Fitting a Small Helical Binder to a Streptococcal Acetyltransferase

A tyrosine stands out from a helix on our target, a GNAT family acetyltransferase from Streptococcus, offering a ring to lean against and a hydroxyl to hydrogen bond with. A 73-residue minibinder is designed to cover it. Every structure and outcome here is a computer prediction, and none has been measured.

The target sequence: MDYFYIMPLPQDLALEIANQWRYQPPLDAYTISANPEIYAVMISPEARGDRFFAVIRNAALMGYFCIDQDGETVDIRLGMKPSLTGQGNGRAFYQAIEDYLVEHVQPASIKLTVASSHQVAQKLFHALGFTEIEKQAEYIKMEKKLVCD

The starting binder: NSDEEEAKLYKQSIKKIKEYLEKLIDNDDNDEKLIELIKKAIEYLLKEPDYDDEEIKEAAKKLRELFDKYFAN

Predicted starting complex, target first:
């Protein structure tokens, strides 16, 4: 049984993600240092603020996510450690994030953006209840509406 | 060894921020949002965690001097 722990992204892990995580083509656009704006935000504690979180599974870094709340909608960005991709970890990774959001943010919907070239993630998010709301050449924006109690 | 690993990561960040800054300078690019984010990153790198690495301190100082030359008032 996996144990998940979500915490604000600590500086040492932010630097690891920004500088050491590399994704293979055609997914190399997910590499943080390929995106100057995202890189600069990630490495600066002031710019990163309280919007970034580490996902820890069994005491090891599994991935991160970043939230941007717009009313009752939360837009998230997430990334799993490259060595864990393609091995069936994606559902558990996402579910840990959704559980955190339901408990702490209580959004009416969750939005995320997936690279058009990342078909595995697109299939996963469809299976998790996401639908496409915008499609561009490089990315697809998807939304999952949550049931209100 | 966490001290050596941290020093390596900071040096990588200095190099990467320098690369972004130089591209902005070379392209005469006025991306104000990116310039402000680079400024915040440099300010962090100058404050440095409490470690004794003079190479890193000198590199961060030179990066700030380059930023100030082109983007400070």
């Amino acid at each position: 049984m996996d144990y998940f722990y979500i915490m604000p992204l600590p500086q040492d892990l932010a630097l690891e993600i920004a500088n050491q995580w590399r994704y293979q083509p055609p997914l190399d656009a997910y590499t943080i240092s390929a995106n100057p704006e995202i890189y600069a935000v990630m490495i600066s504690p002031e710019a990163r603020g309280d919007r970034f979180f580490a996902v820890i599974r069994n005491a090891a870094l599994m991935g991160y996510f970043c939230i941007d709340q717009d009313g009752e909608t939360v837009d998230i960005r997430l990334g799993m450690k490259p060595s864990l991709t393609g091995q069936g970890n994606g559902r558990a990774f996402y579910q840990a994030i959704e559980d955190y959001l339901v408990e702490h943010v209580q959004p009416a919907s969750i939005k995320l953006t997936v690279a058009s070239s990342h078909q595995v993630a697109q299939k996963l998010f469809h299976a998790l209840g996401f639908t496409e709301i915008e499609k561009q050449a490089e990315y697809i924006k998807m939304e999952k509406k949550l049931v209100c109690d | 060894n966490s001290d050596e690993e941290e020093a390596k990561l900071y040096k990588q960040s200095i190099k990467k921020i320098k690369e972004y800054l130089e591209k902005l300078i070379d392209n005469d690019d006025n991306d104000e949002k990116l310039i402000e984010l680079i400024k915040k990153a440099i300010e962090y790198l100058l404050k440095e965690p409490d470690y004794d690495d003079e190479e890193i301190k000198e590199a961060a100082k030179k990066l700030r001097e380059l930023f100030d030359k082109y983007f400070a008032n």

That tyrosine is the target's Tyr39. The binder's first helix lies against it and reaches the target's Leu15 and Asn19, while the second runs past the target's Pro36, Glu37, Ile43 and Glu46. Each mutant is made from the running best and compared with it, beginning with the starting design.

What happens with Leu37 to Ile and Tyr44 to Arg, both on the binder's second helix? The leucine rests against the target's Glu37 and Val41, and the tyrosine hydrogen bonds to the target's Gln11 and touches Pro45. Predicted binding is weaker. The binder docks differently, with Ile37 against the target's Tyr3, Asn58 and Ala59 and Arg44 in a salt bridge with its Asp12. The new pairing apparently cannot replace the original fit.

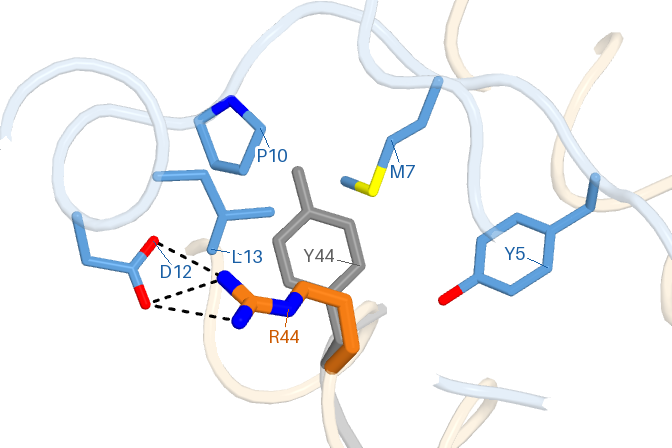
Tyr44 to Arg near the target's Met7, Asp12 and Leu13, with the old binder overlaid on the new pose, the old side chain gray, the new one orange and target residues blue. Each close-up shows one of several predicted models, with close polar atoms joined by dashes; only those that persist from model to model count as bonds in the text.

How about Glu5 to Asp with Leu37 to Met? The binder's Glu5, on the first helix, has no steady partner, while its leucine meets the target's Glu37 and Val41. This mutant comes out far behind in the prediction. The pose shifts, putting Met37 on the target's Tyr5 and Asp5 beside its Asp50, where the negative charges probably repel.

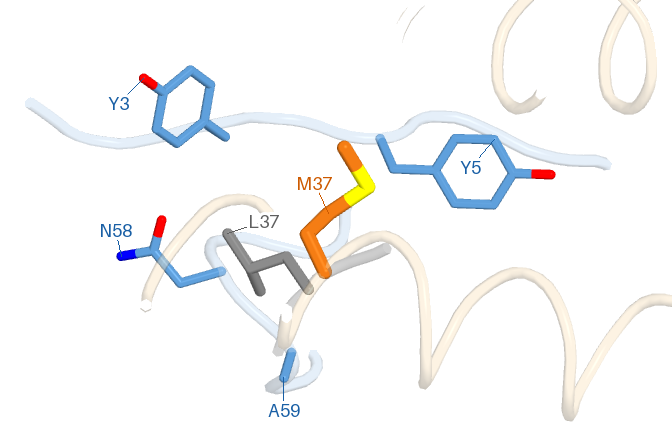
Leu37 to Met near the target's Tyr3 and Tyr5, with the old binder overlaid on the new pose.

What do Glu6 to Pro and Leu9 to Ile do in the first helix? The binder's Glu6 makes no lasting contact, and its Leu9 nestles against the target's Leu15, Glu16 and Gln20. Predicted affinity is much lower. In a different pose, Ile9 touches the target's Pro8 and Pro6 finds no partner. Proline can disrupt a helix and isoleucine branches close to the backbone, so either could be responsible.

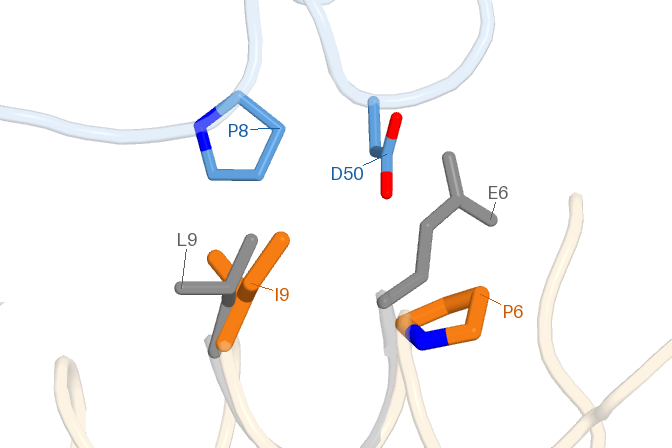
Glu6 to Pro and Leu9 to Ile near the target's Pro8 and Asp50, with the old binder overlaid on the new pose.

What about Ile38 to Tyr, where the binder's second helix only grazes the target's Ala40? Predicted binding is about the same, and the edit is not kept. The tyrosine hydrogen bonds to the backbone of the target's Pro36 and lies against Pro36, Tyr39 and Ala40. These added contacts leave the flat result unexplained.

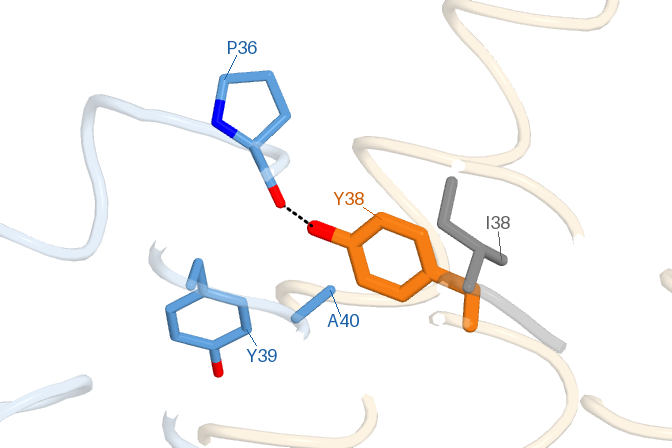
Ile38 to Tyr with the target's Pro36, Tyr39 and Ala40.

How does the binder take Glu6 to Ile and Leu9 to Phe? Again the glutamate has no steady partner, and the leucine sits against the target's Leu15, Glu16 and Gln20. The pair is predicted to impair binding. The binder settles elsewhere, with Ile6 by the target's Gly49 and Asp50 and Phe9 among its Pro8, Phe53 and Tyr100. The ring may be too bulky for the leucine's spot, though it is not tested alone.

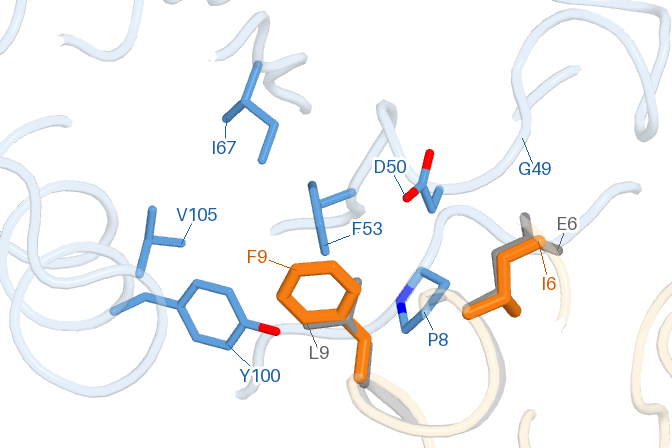
Glu6 to Ile and Leu9 to Phe near the target's Asp50, Phe53 and Tyr100, with the old binder overlaid on the new pose.

What comes of Lys33 to Tyr? This lysine, early in the binder's second helix, forms a salt bridge with the target's Glu37. Predicted binding is stronger, and the mutant becomes the running best. Tyr33 still lies against that glutamate, without the charge pairing. An exposed salt bridge is often worth little in water, and a broad ring may cover the glutamate's carbon chain better.

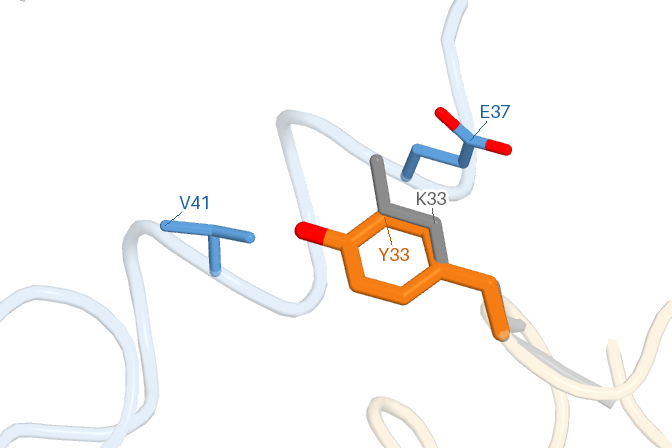
Lys33 to Tyr with the target's Glu37 and Val41.

Where does Ser13 to Val lead? From the binder's first helix, the serine hydrogen bonds to the target's Asn19 and Tyr39. Predicted affinity is lower. Valine touches the target's Ile43 instead, while the binder's Ile17 and Ala41 lose their hold on that residue. With no hydroxyl, valine cannot make the serine's bonds, which is the likely cost.

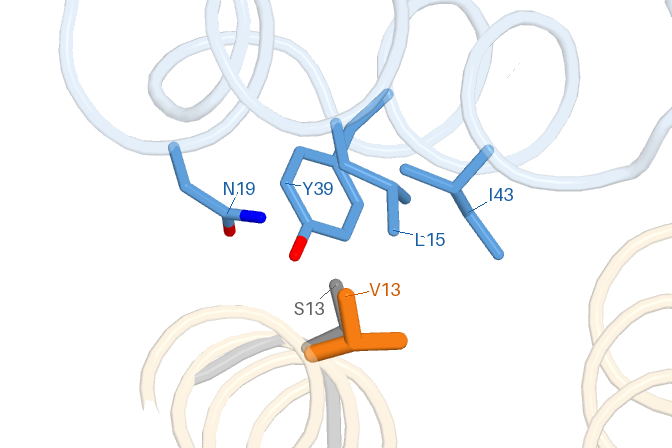
Ser13 to Val with the target's Asn19, Tyr39 and Ile43.

What if Ile17 to Phe comes with Ala41 to Gln? The binder's isoleucine touches the target's Tyr39 and Ile43, and its alanine meets Ile43 from the second helix. Together they are predicted to impair binding severely. Phe17 keeps those partners and adds the target's Ala40, and Gln41 reaches its Ser44, but the binder's Ser13 loses its hydrogen bonds. The extra bulk probably pries a close fit apart.

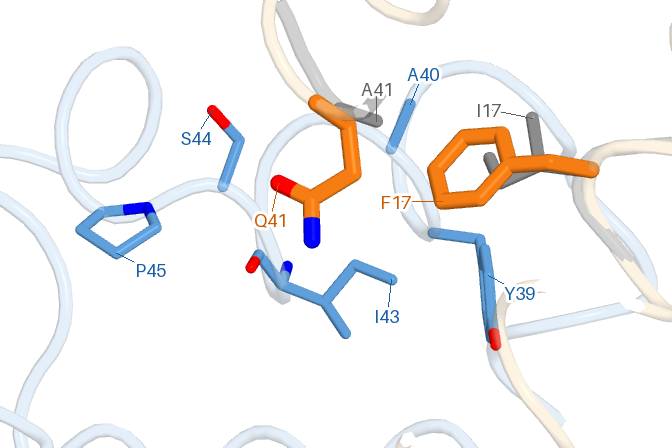
Ile17 to Phe and Ala41 to Gln with the target's Tyr39, Ile43 and Ser44.

How does Lys16 to Trp fare? The lysine extends from the binder's first helix along the target's Ser33 and Tyr39. Predicted binding is far weaker. No reliable pose emerges, so there are no new contacts to read. Perhaps a slender, flexible chain fits where a rigid double ring cannot.

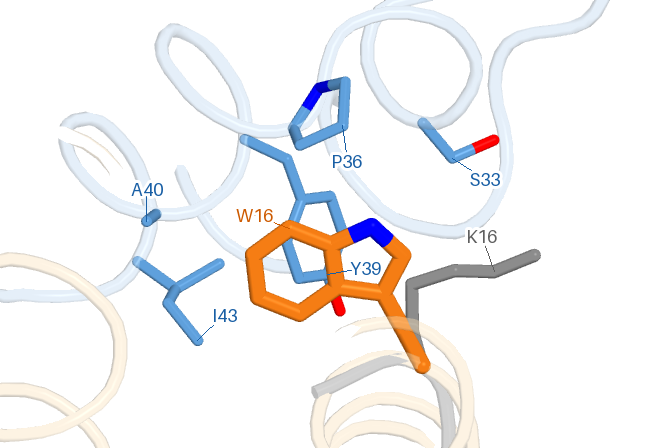
Lys16 to Trp, laid onto the earlier pose, with the target's Ser33 and Tyr39.

What follows from Ile17 to Leu with Tyr20 to Gln? The binder's Ile17 meets the target's Tyr39 and Ile43, while its Tyr20 hydrogen bonds to the backbone of the target's Ser33 and leans on Pro36 and Tyr39. The prediction puts this mutant far behind. Leu17 keeps the same partners, but the pose shifts, the new glutamine only brushes the target, and the binder's Ser13 loses its bond to Tyr39. The first helix seems to have lost an anchor.

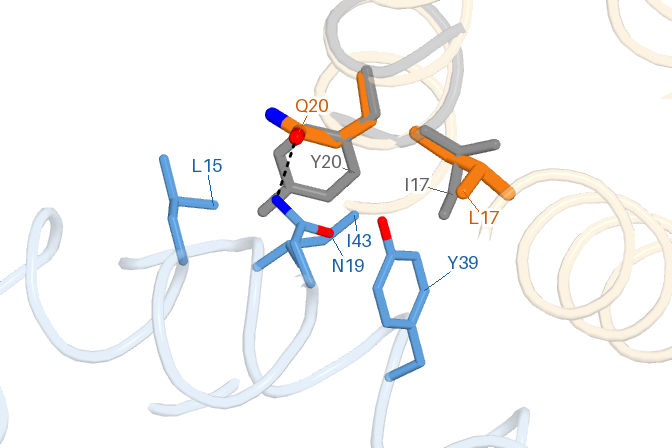
Ile17 to Leu and Tyr20 to Gln near the target's Tyr39 and Ile43, with the old binder overlaid on the new pose.

And Tyr20 to Gln alone, replacing the binder's ring beside the target's Ser33, Pro36 and Tyr39? Predicted affinity is lower, though the drop is smaller than for the pair. Glutamine holds on to the target's Pro36 only. It probably lacks both the reach for the backbone hydrogen bond and the ring's flat surface. The comparison suggests that Leu17 adds to the pair's loss.

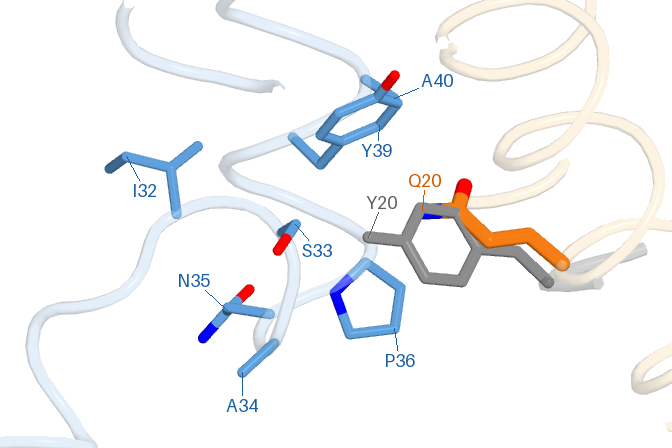
Tyr20 to Gln with the target's Ser33, Pro36 and Tyr39.

What is the effect of Leu37 to His and Lys40 to Glu? The binder's leucine contacts the target's Glu37 and Val41, and its lysine, a turn further on, lies along Glu46. Predicted binding is much weaker. His37 keeps the leucine's partners, while Glu40 merely skims the target's Ser44 and Ala47. An acid may be unwelcome near the target's Glu46, and polar histidine may suit its Val41 poorly.

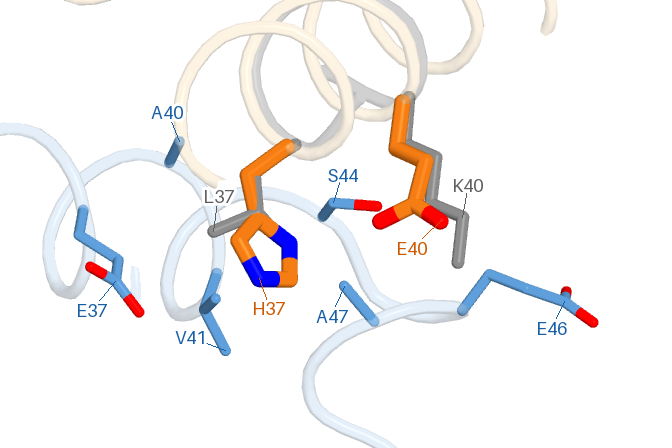
Leu37 to His and Lys40 to Glu with the target's Glu37, Val41 and Glu46.

How do Asp31 to Lys and Tyr44 to Asn play out? The aspartate, in a binder loop, sits near the like charge of the target's Glu37, and the tyrosine touches the target's Gln11 and Pro45. The mutant falls far behind in the prediction, and the binder has no dependable pose. Removing a repulsion ought to help, so suspicion falls on the lost ring and its hydrogen bond to the target's Gln11, but neither edit is isolated.

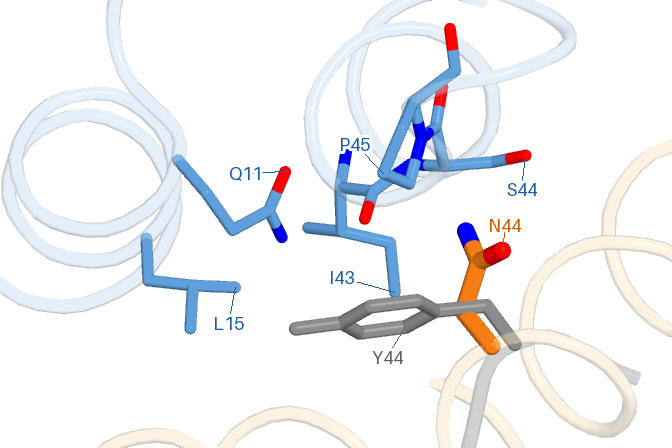
Tyr44 to Asn, laid onto the earlier pose, with the target's Gln11 and Pro45.

What does Leu37 to Ile do by itself, where the binder meets the target's Glu37 and Val41? It is predicted to impair binding. Isoleucine keeps the target's Val41 but trades its Glu37 for Ala40. The two side chains are equal in size and both hydrophobic, so shape is the likely difference.

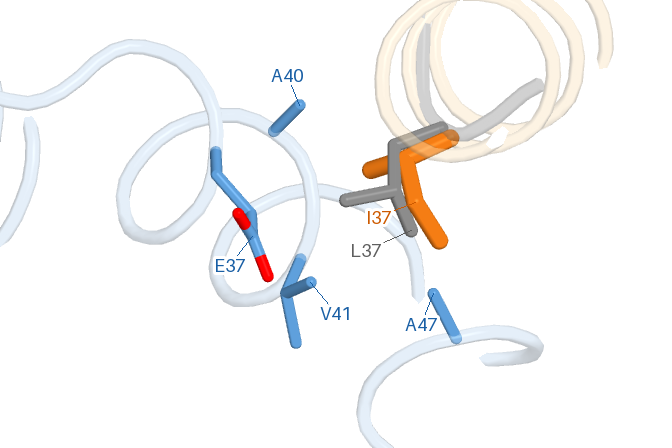
Leu37 to Ile with the target's Glu37, Ala40 and Val41.

What about Lys40 to Thr with Ala41 to Met? These binder neighbors touch the target's Glu46 and Ile43, respectively. Predicted affinity drops sharply, and no pose can be trusted. Threonine may be too short to reach the glutamate, or methionine too large for the alanine's space.

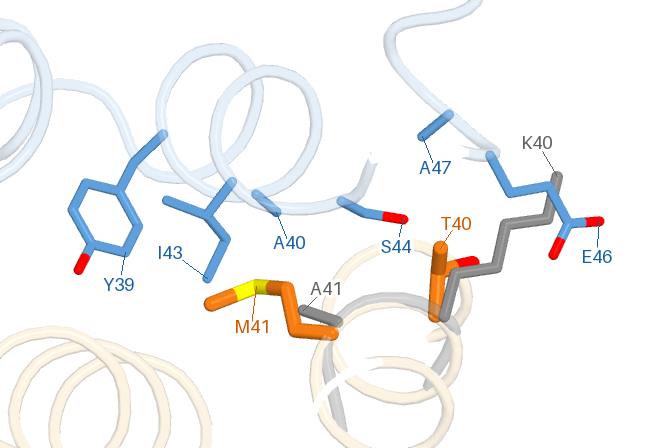
Lys40 to Thr and Ala41 to Met, laid onto the earlier pose, with the target's Ile43 and Glu46.

What happens with Glu6 to Tyr and Lys47 to Asn? Neither binder residue, one on the first helix and one on the second, has a steady target contact. This mutant comes out ahead in the prediction and becomes the running best, carrying both edits along with Tyr33. Tyr6 lies against the target's Asp12 and Leu15, while the binder's Tyr10 lets go of Leu15 and its Asn47 has no partner. A ring replacing an acid near the target's Asp12 is a plausible reason, although the edits are only tested together.

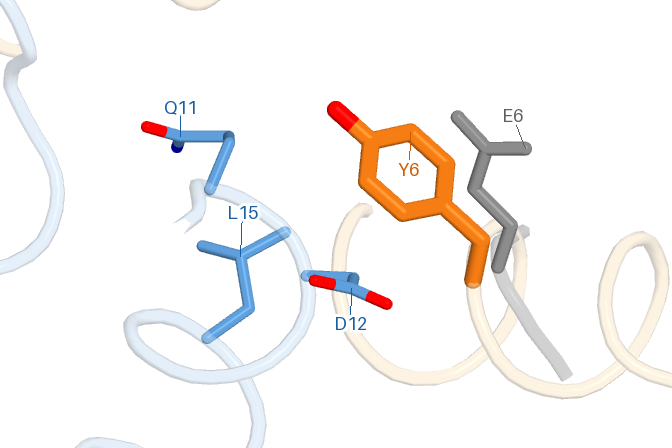
Glu6 to Tyr with the target's Asp12 and Leu15.

How about Leu45 to Phe and Arg64 to Lys, on the binder's second and third helices? Neither old residue touches the target steadily. Predicted binding is weaker. Phe45 reaches the target's Ile43, and Lys64 makes no lasting contact. The contacts don't account for the loss, though the larger ring might disturb the binder's own packing.

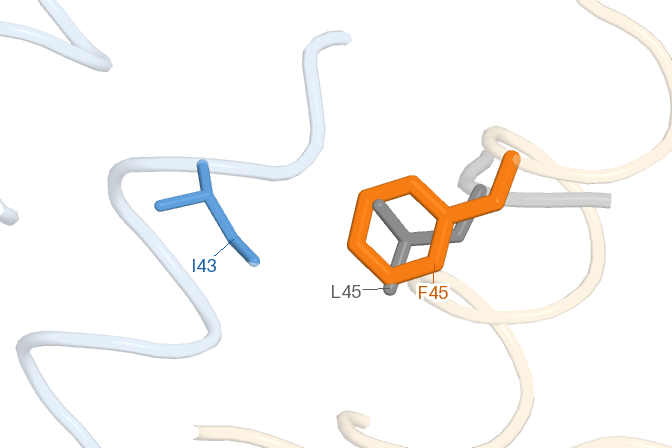
Leu45 to Phe with the target's Ile43.

What does Ile56 to Val change, at a spot on the binder's third helix with no steady target contact? Predicted affinity is essentially unchanged, and the running best stays. Valine is also out of contact, so the missing methyl group probably matters little to the interface.

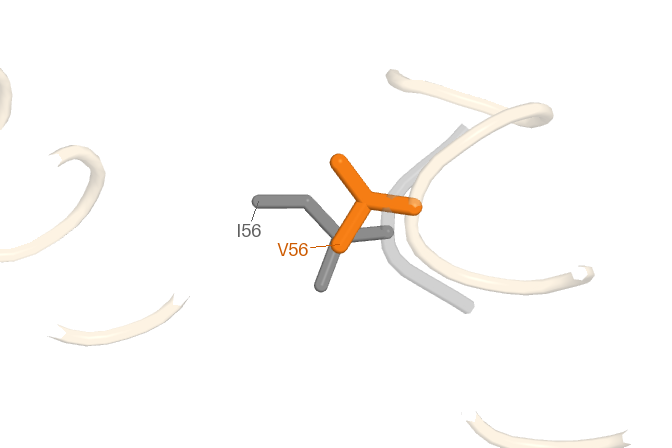
Ile56 to Val, with no target residue close enough to draw.

The best design overall carries Glu6 to Tyr, Lys33 to Tyr and Lys47 to Asn. It comes out ahead of the start in the prediction, with a confidently modelled interface.

Its sequence: NSDEEYAKLYKQSIKKIKEYLEKLIDNDDNDEYLIELIKKAIEYLLNEPDYDDEEIKEAAKKLRELFDKYFAN

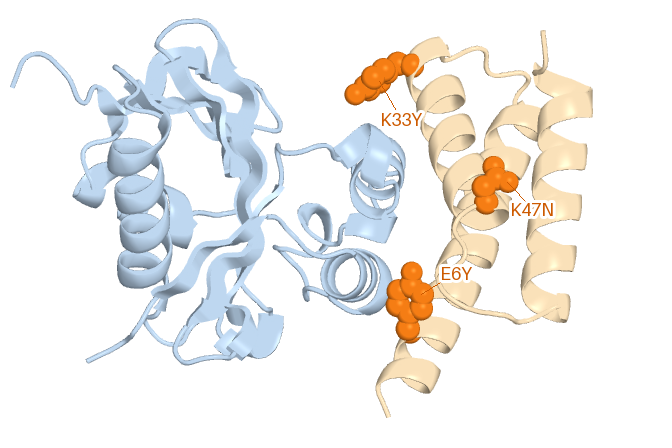
The final complex, with the target pale blue, the binder pale orange and side chains that differ from the start as orange spheres.

So what does this target want? Around its Tyr39, the predictions favor a close fit from the binder's first helix: a small hydrogen-bonding serine at 13, a slender lysine at 16, isoleucine at 17 and a tyrosine at 20 that reaches the target's backbone. On the second helix they favor tyrosine at 33 and leucine at 37, both against the target's Glu37.

Evidence from paired edits is less certain. It supports a binder with tyrosine at 6 and leucine at 9 by the target's Leu15, lysine at 40 by its Glu46, a small alanine at 41 by its Ile43, and tyrosine at 44 by its Gln11.

The predictions argue against crowding the target's Tyr39 and Ile43, giving up the hydrogen bonds of the binder's Ser13 and Tyr20, and probably against adding acids beside the target's own. They also caution against assuming that isoleucine can stand in for leucine, or that an extra contact makes a better design.